The target is a Fur family transcriptional regulator from Anaerofustis. Its binding site combines exposed strand edges with a largely hydrophobic surface running across those strands and a neighbouring helix.

Target sequence: MEKLDVKEIIRSHGLKATPNRIAVYEYMLNSKEHPSAEMIKDHLNSLGNKFSLATVYNIIEAFLEKGVIIKVRDDENNMMRFDANTDFHVHIYNSETNEIIDYEDGEHTKFLEKKLKEIKKENNFGDEHKIVAEM

Starting minibinder, 84 residues: PKYRIDPATREQGGISAELEIDDDGQPHASLRAADPDNPHPRDVAATLGAILLMVLARSDDRRVRRAARAARPQHERIVRALQQ

Predicted starting complex, target first:
Amino acid sequence: MEKLDVKEIIRSHGLKATPNRIAVYEYMLNSKEHPSAEMIKDHLNSLGNKFSLATVYNIIEAFLEKGVIIKVRDDENNMMRFDANTDFHVHIYNSETNEIIDYEDGEHTKFLEKKLKEIKKENNFGDEHKIVAEM
Amino acid sequence: PKYRIDPATREQGGISAELEIDDDGQPHASLRAADPDNPHPRDVAATLGAILLMVLARSDDRRVRRAARAARPQHERIVRALQQ
């Protein structure tokens, strides 16, 4: 597994790489749980920091604005979770365990990425339509 | 339980596939696309559904594996209906 240069990643997105931003981003990169803001705060404070939830949200907002991270919606728990992997990939949500799993097969994801680019944001694709087959 | 698959993109939220396994163990597959007359969102949803069922067919949970395999005919019928 290749080690990433967190400072350079943050700077490449147009942000100053402050110690607080570095700490938050490093945790998000190493986490496989797609953490919420509260999870980030609790983890970093367990290491001796004194983050408020407001400070974590301010860092997250800057990261979202500059494209450092993406949102992952957790509708079942009414919370926002975050993912430092901004490359195209696919999420599988398991409502029983509340796990969010990344699917990374290159052939399928390349096809999906190409097709979605062709759509070009022409629609918001909300829950207007559902098609169900009967067994 | 309910399993949802969607793309992790900035434009997410409009296209997904789901498998629900009811209390009797029966699968209920569905696809979501905001514009069912547009073939591109339908192709993406169909591909997502195929991926979901493929992954769940290899689950450590026997109930999930059985439901995913039983859902393949449901998924195929949905895809055919979308292509008309």

None of these binders has been made or tested, and all structures and binding effects are predictions.

Initially, the binder's first strand pairs with the target backbone from His89 to Ser95, while its first helix covers target residues including Tyr103, His108, Leu112 and Ile119. Every mutation is made in the incumbent, the best binder so far, and each variant is judged against it.

Could Tyr3His cost the binder some of its grip on the target?

Result: Yes, the predicted grip loosens. Tyr3, in the binder's first strand, rests against target Asn94, whereas the histidine variant cannot be placed reliably. A smaller, more polar ring may support the paired strands less well.

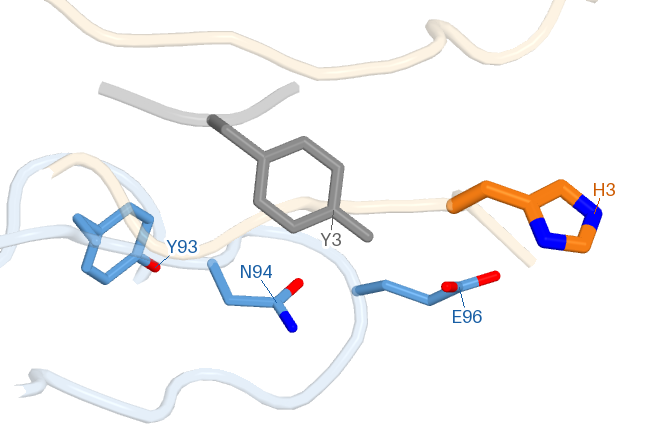
Tyr3His laid onto the incumbent's pose near target Tyr93, Asn94 and Glu96, with the old side chain gray, the new one orange and target residues blue. Dashes in these pictures mark polar contacts in a single prediction; the discussion ignores those that don't recur across predictions.

Would Glu11Asp be expected to raise or lower binding?

Result: Lower it, most likely. Glu11 lies in a binder loop with no lasting target contact, and the variant has no dependable pose. Aspartate keeps the charge with a shorter reach, but the contacts do not explain the loss.

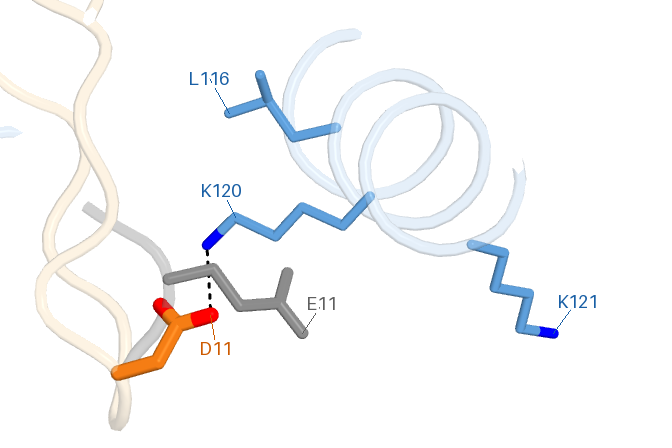
Glu11Asp, shown with target Leu116, Lys120 and Lys121.

Could Thr9Phe give the binder a tighter hold?

Result: No, the modelled hold stays similar. Thr9, in the same loop, has no steady partner, while phenylalanine reaches target Phe88, Leu116 and Lys120. The cost of pinning down a loop may offset the added packing, and the mutation is not kept.

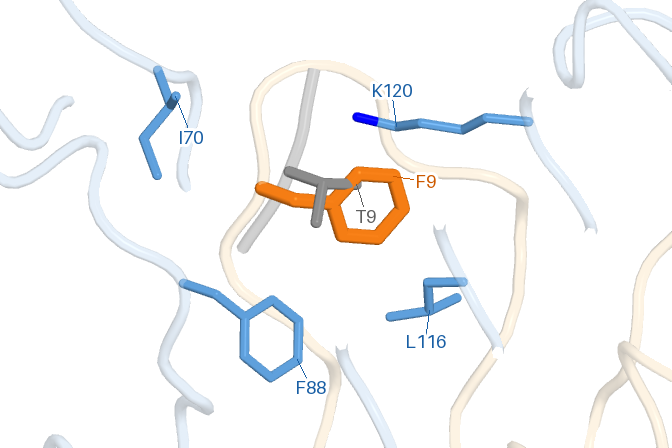
Thr9Phe, shown with target Ile70, Phe88, Leu116 and Lys120.

How, does Leu31Glu change binding?

Result: It erodes predicted binding. Leu31, in the binder's third strand, only grazes target Ile131, and with glutamate the pose is uncertain. With so little direct contact to lose, the likelier problem is a charge unsettling a hydrophobic position.

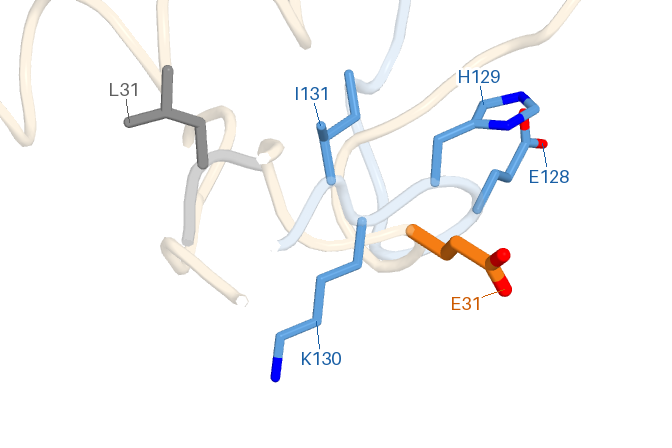
Leu31Glu laid onto the incumbent's pose, with target Glu128, His129, Lys130 and Ile131.

Could Pro1Lys cost the binder some of its grip?

Result: Yes, the grip is expected to loosen. Binder Pro1 sits against target Glu96. Lysine could in principle pair with that acid, but no trustworthy pose emerges, so a nearby opposite charge is no guarantee of a gain.

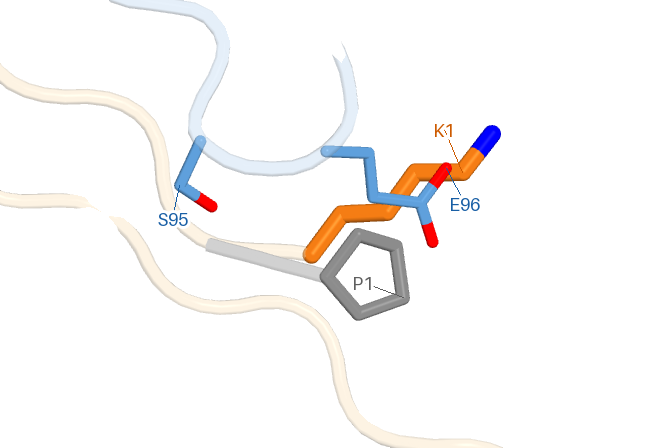
Pro1Lys, shown with target Ser95 and Glu96.

Relative to the incumbent, would Ile51Phe raise or lower predicted binding?

Result: Lower it, most likely. Ile51, on the binder's first helix, fits against target Tyr103 and His108. The variant's placement is unresolved, perhaps because a rigid ring is too bulky for this space.

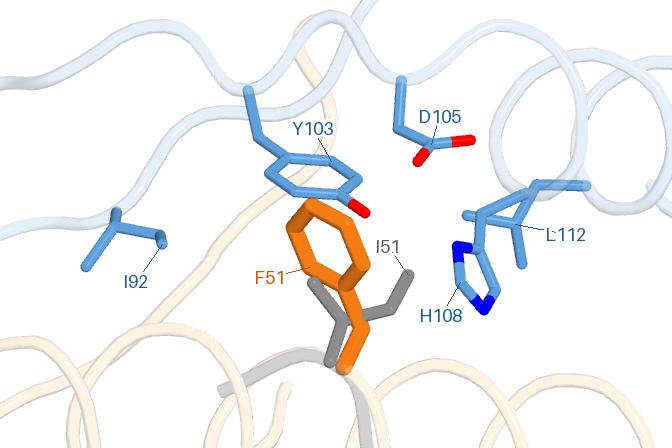
Ile51Phe laid onto the incumbent's pose, with target Ile92, Tyr103, Asp105, His108 and Leu112.

Could Arg4Val/Gln74Tyr give the binder a tighter hold?

Result: No, a looser hold is predicted. Binder Arg4 lies against target Tyr93 and pairs with its backbone, while Gln74, on the binder's second helix, touches target Met135. The variant yields no reliable pose, and neither mutation can be blamed separately.

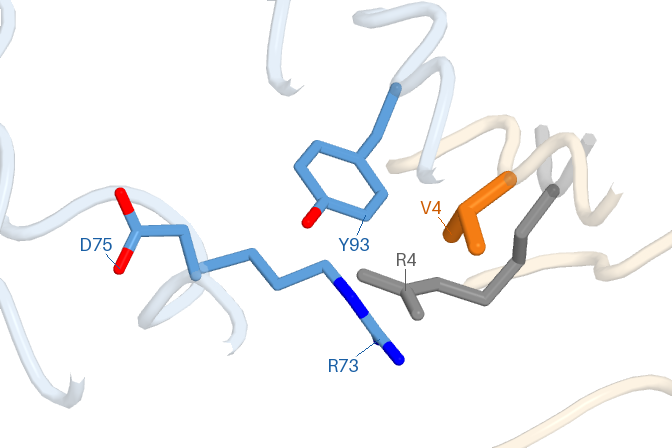
Arg4Val, shown with target Arg73, Asp75 and Tyr93.

What does Tyr3Phe do to binding?

Result: It boosts predicted binding, and this variant replaces the starting design as incumbent. The ring still rests on target Asn94. Elsewhere, binder Arg4 gains a hydrogen bond to the backbone of target Arg73, and binder Leu82 meets target Val132. Since removing the hydroxyl helps and histidine hurts, this position seems to prefer a nonpolar ring.

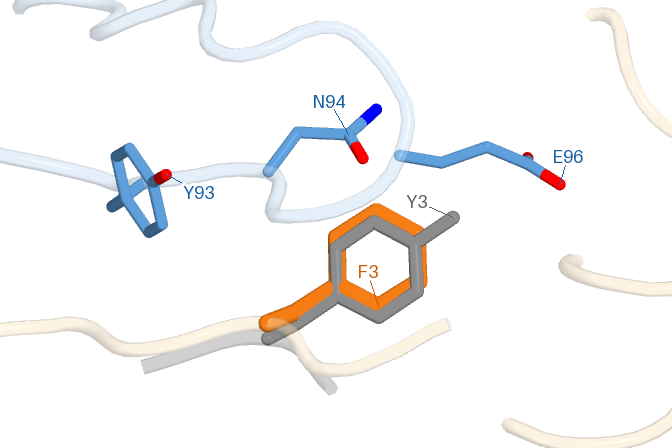
Tyr3Phe, shown with target Tyr93, Asn94 and Glu96.

Could Leu31Ile/Val44Ile cost the binder some of its grip?

Result: No, the computed grip stays about as before. Binder Ile31 keeps the incumbent's backbone bonds to target Val132 and Ala133 and adds packing against the valine. On the binder's first helix, Ile44 retains target Lys115 and Leu116 but loses Leu112.

Binder Asp6 gains a salt bridge to target Arg73, which also comes close to the like charge of binder Arg4, while binder Ile15, His40 and Leu48 lose some packing. Gains and losses appear to cancel, and the incumbent stays.

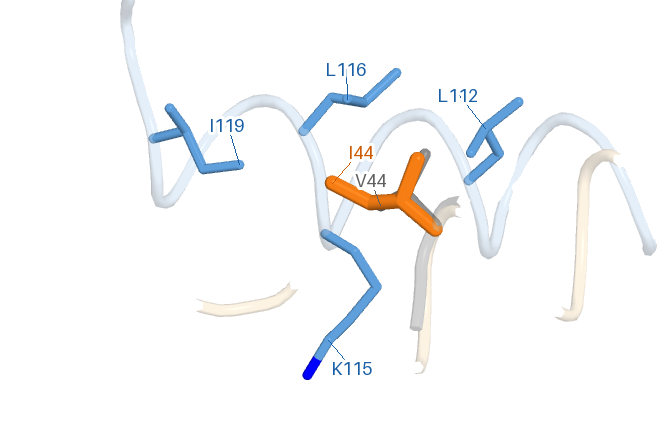
Val44Ile, shown with target Leu112, Lys115, Leu116 and Ile119.

Would Thr47Trp be expected to raise or lower binding?

Result: Neither; binding is likely about unchanged, so threonine stays. From the binder's first helix, both side chains touch target Phe111 and Leu112. The large indole finds no new partner, and some packing disappears elsewhere, including that of binder Val44 against target Leu112. Bulk alone seems to buy little here.

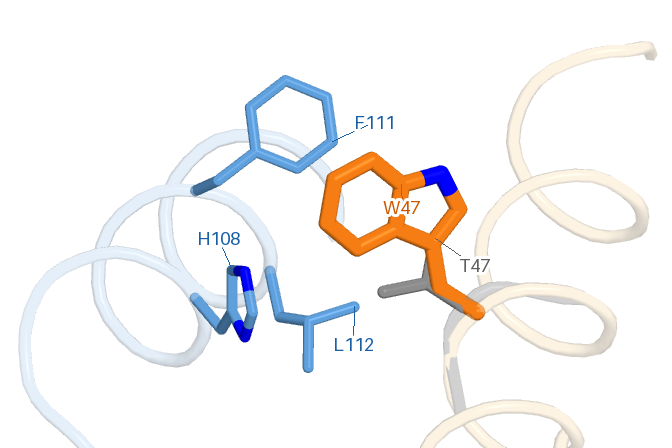
Thr47Trp, shown with target His108, Phe111 and Leu112.

Could Ala34Gln/His40Asn give the binder a tighter hold?

Result: No, the predicted hold stays similar, and neither mutation is kept. Binder loop residue Ala34 brushes target Gly126 and Glu128, while glutamine finds no steady partner. On the binder's first helix, Asn40 trades histidine's packing against target Lys115 and Ile119 for a hydrogen bond to target Glu118. Contacts with target Phe125, Glu134 and Met135 also lapse elsewhere, so the new bond may merely compensate.

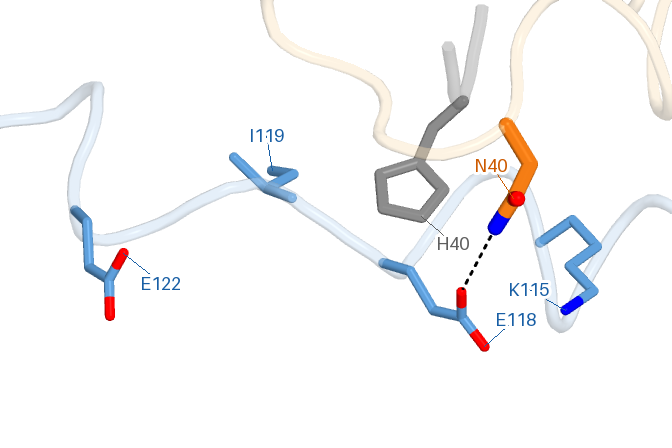
His40Asn, shown with target Lys115, Glu118, Ile119 and Glu122.

How does Pro1Ala/Arg32Val change binding?

Result: It erodes modelled binding. Binder Ala1 still touches target Glu96 and adds a hydrogen bond to it through the backbone. In the binder's third strand, Arg32 lies against target Ile131, whereas valine only skims that residue and its neighbours. Binder Arg77 loses target Met135, although binder Gln12 gains target Leu116. Losing arginine's long side chain is a plausible cause, but the mutations are not tested apart.

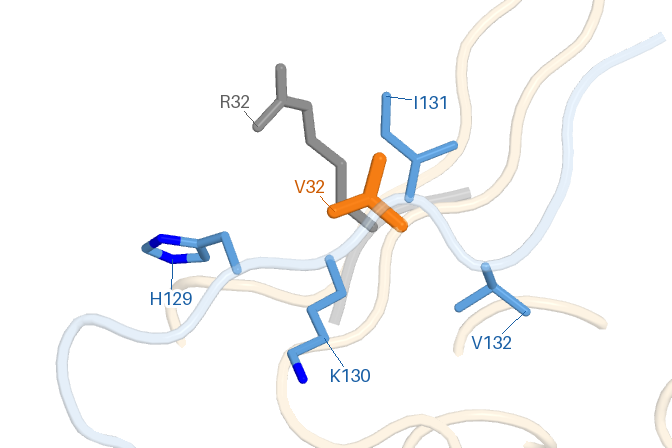
Arg32Val, shown with target His129, Lys130, Ile131 and Val132.

Could Pro41Gln/Thr47Tyr cost the binder some of its grip?

Result: No, the predicted grip tightens, and both mutations in the first helix enter the incumbent. Binder Gln41 touches target Ile119, as proline does. Binder Tyr47 keeps target Phe111 and Leu112 and adds packing and a hydrogen bond with target His108. Elsewhere, binder Arg32 and Arg42 gain target His129 and Val132 respectively, while binder His40, Val44 and Arg77 shed some packing.

A ring with a polar tip may suit this mixed patch, reaching a partner that tryptophan misses. Replacing proline could also alter the helix, however, so the credit belongs to the pair.

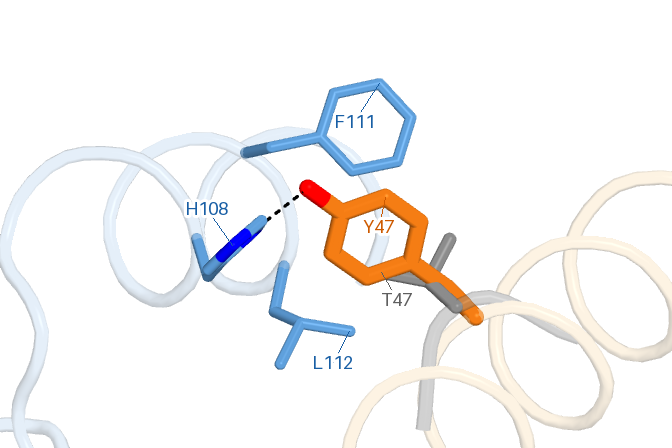
Thr47Tyr, shown with target His108, Phe111 and Leu112.

Relative to the incumbent, would Thr9Phe/Ala33Gln raise or lower predicted binding?

Result: Lower it, most likely. Binder Thr9 now touches target Phe88, and phenylalanine adds target Leu116 and Phe125. But binder Gln33 loses alanine's backbone hydrogen bond with target Lys130, and binder Arg32 and Pro36 lose packing along target Lys130 to Val132. Thr9Phe alone is neutral in the starting design, which points to Ala33Gln disturbing the third strand, though the backgrounds differ.

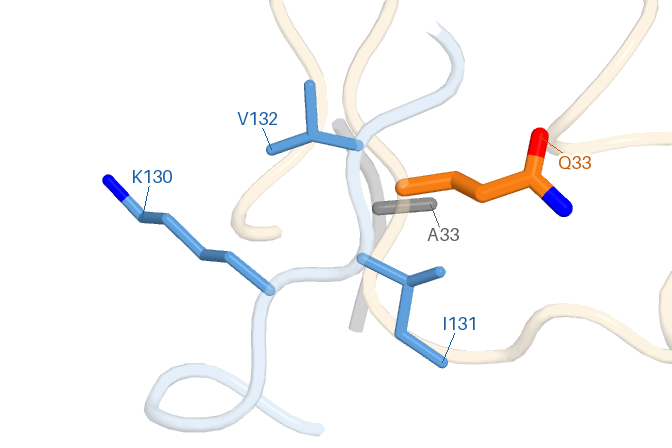
Ala33Gln, shown with target Lys130, Ile131 and Val132.

Could Gly13Val give the binder a tighter hold?

Result: Yes, a tighter hold is predicted, and the variant becomes the incumbent. Binder Gly13 hardly reaches target Gly126, whereas valine settles against target Phe125. In the same binder loop, Arg10 and Gly14 gain hydrogen bonds to the backbones of target Glu65 and Gly126 respectively, and binder Gln12 meets target Asp127. Valine probably supplies a hydrophobic anchor and steadies the loop, outweighing a lost contact between binder Val44 and target Lys115.

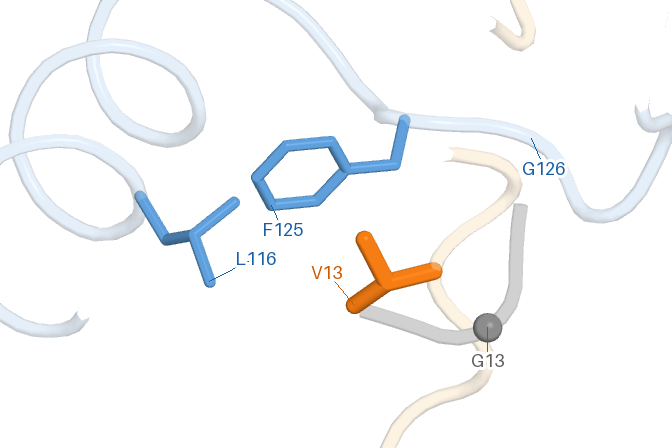
Gly13Val, shown with target Leu116, Phe125 and Gly126.

How, briefly, does Arg4Leu/Leu52Asp change binding?

Result: It erodes predicted binding severely, leaving no credible pose. In the incumbent, Arg4 packs and hydrogen bonds with target Arg73 and Tyr93, and Leu52, on the binder's first helix, contacts target Ile92. Leucine cannot make arginine's side-chain hydrogen bonds, and aspartate probably buries a charge against a hydrophobic surface. Either or both may be responsible.

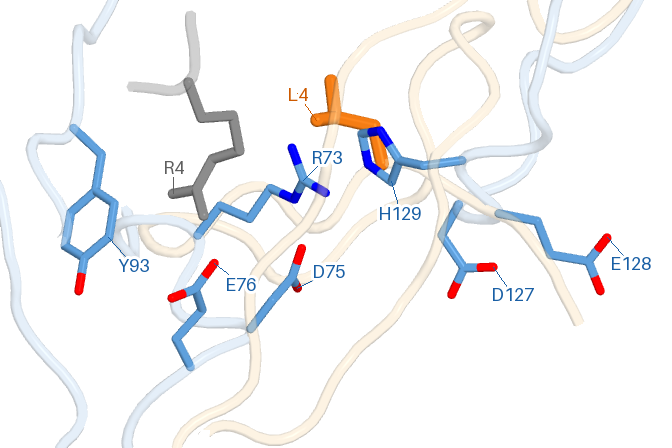
Arg4Leu laid onto the incumbent's pose, with target Arg73, Asp75, Glu76, Tyr93, Asp127, Glu128 and His129.

The best design overall carries Tyr3Phe/Gly13Val/Pro41Gln/Thr47Tyr. It is predicted to bind far better than the start, and its interface is modelled with confidence.

Final sequence: PKFRIDPATREQVGISAELEIDDDGQPHASLRAADPDNPHQRDVAAYLGAILLMVLARSDDRRVRRAARAARPQHERIVRALQQ

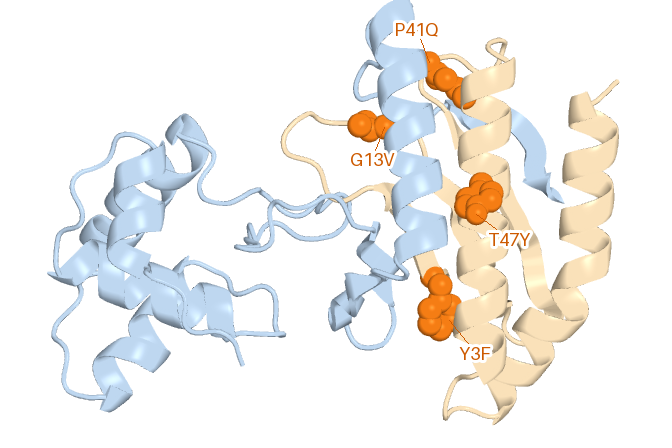
The whole final complex, with the target pale blue, the binder pale orange and side chains that differ from the start as orange spheres.

The predictions favor a binder that pairs backbones with two stretches of this target, His89 to Ser95 and Lys130 to Met135. Along the former, they prefer a nonpolar ring at binder position 3, with Pro1 and Arg4 retained. Along the latter, they support a hydrophobic residue at binder position 31 and, more tentatively, a long side chain at 32 and a small one at 33.

On the binder's first helix, the favored design sets aliphatic residues at 44, 48, 51, 52 and 55 against target Val90, Ile92, Tyr103, Leu112 and Leu116. Tyrosine at binder position 47, introduced together with glutamine at 41, engages target His108, and valine at binder position 13 covers target Phe125.

The predictions argue against acids at hydrophobic binder positions such as 31 and probably 52, a bulky ring at 51, histidine at 3 and a shortened acid at 11. They show no benefit from extra packing that comes at the expense of backbone pairing.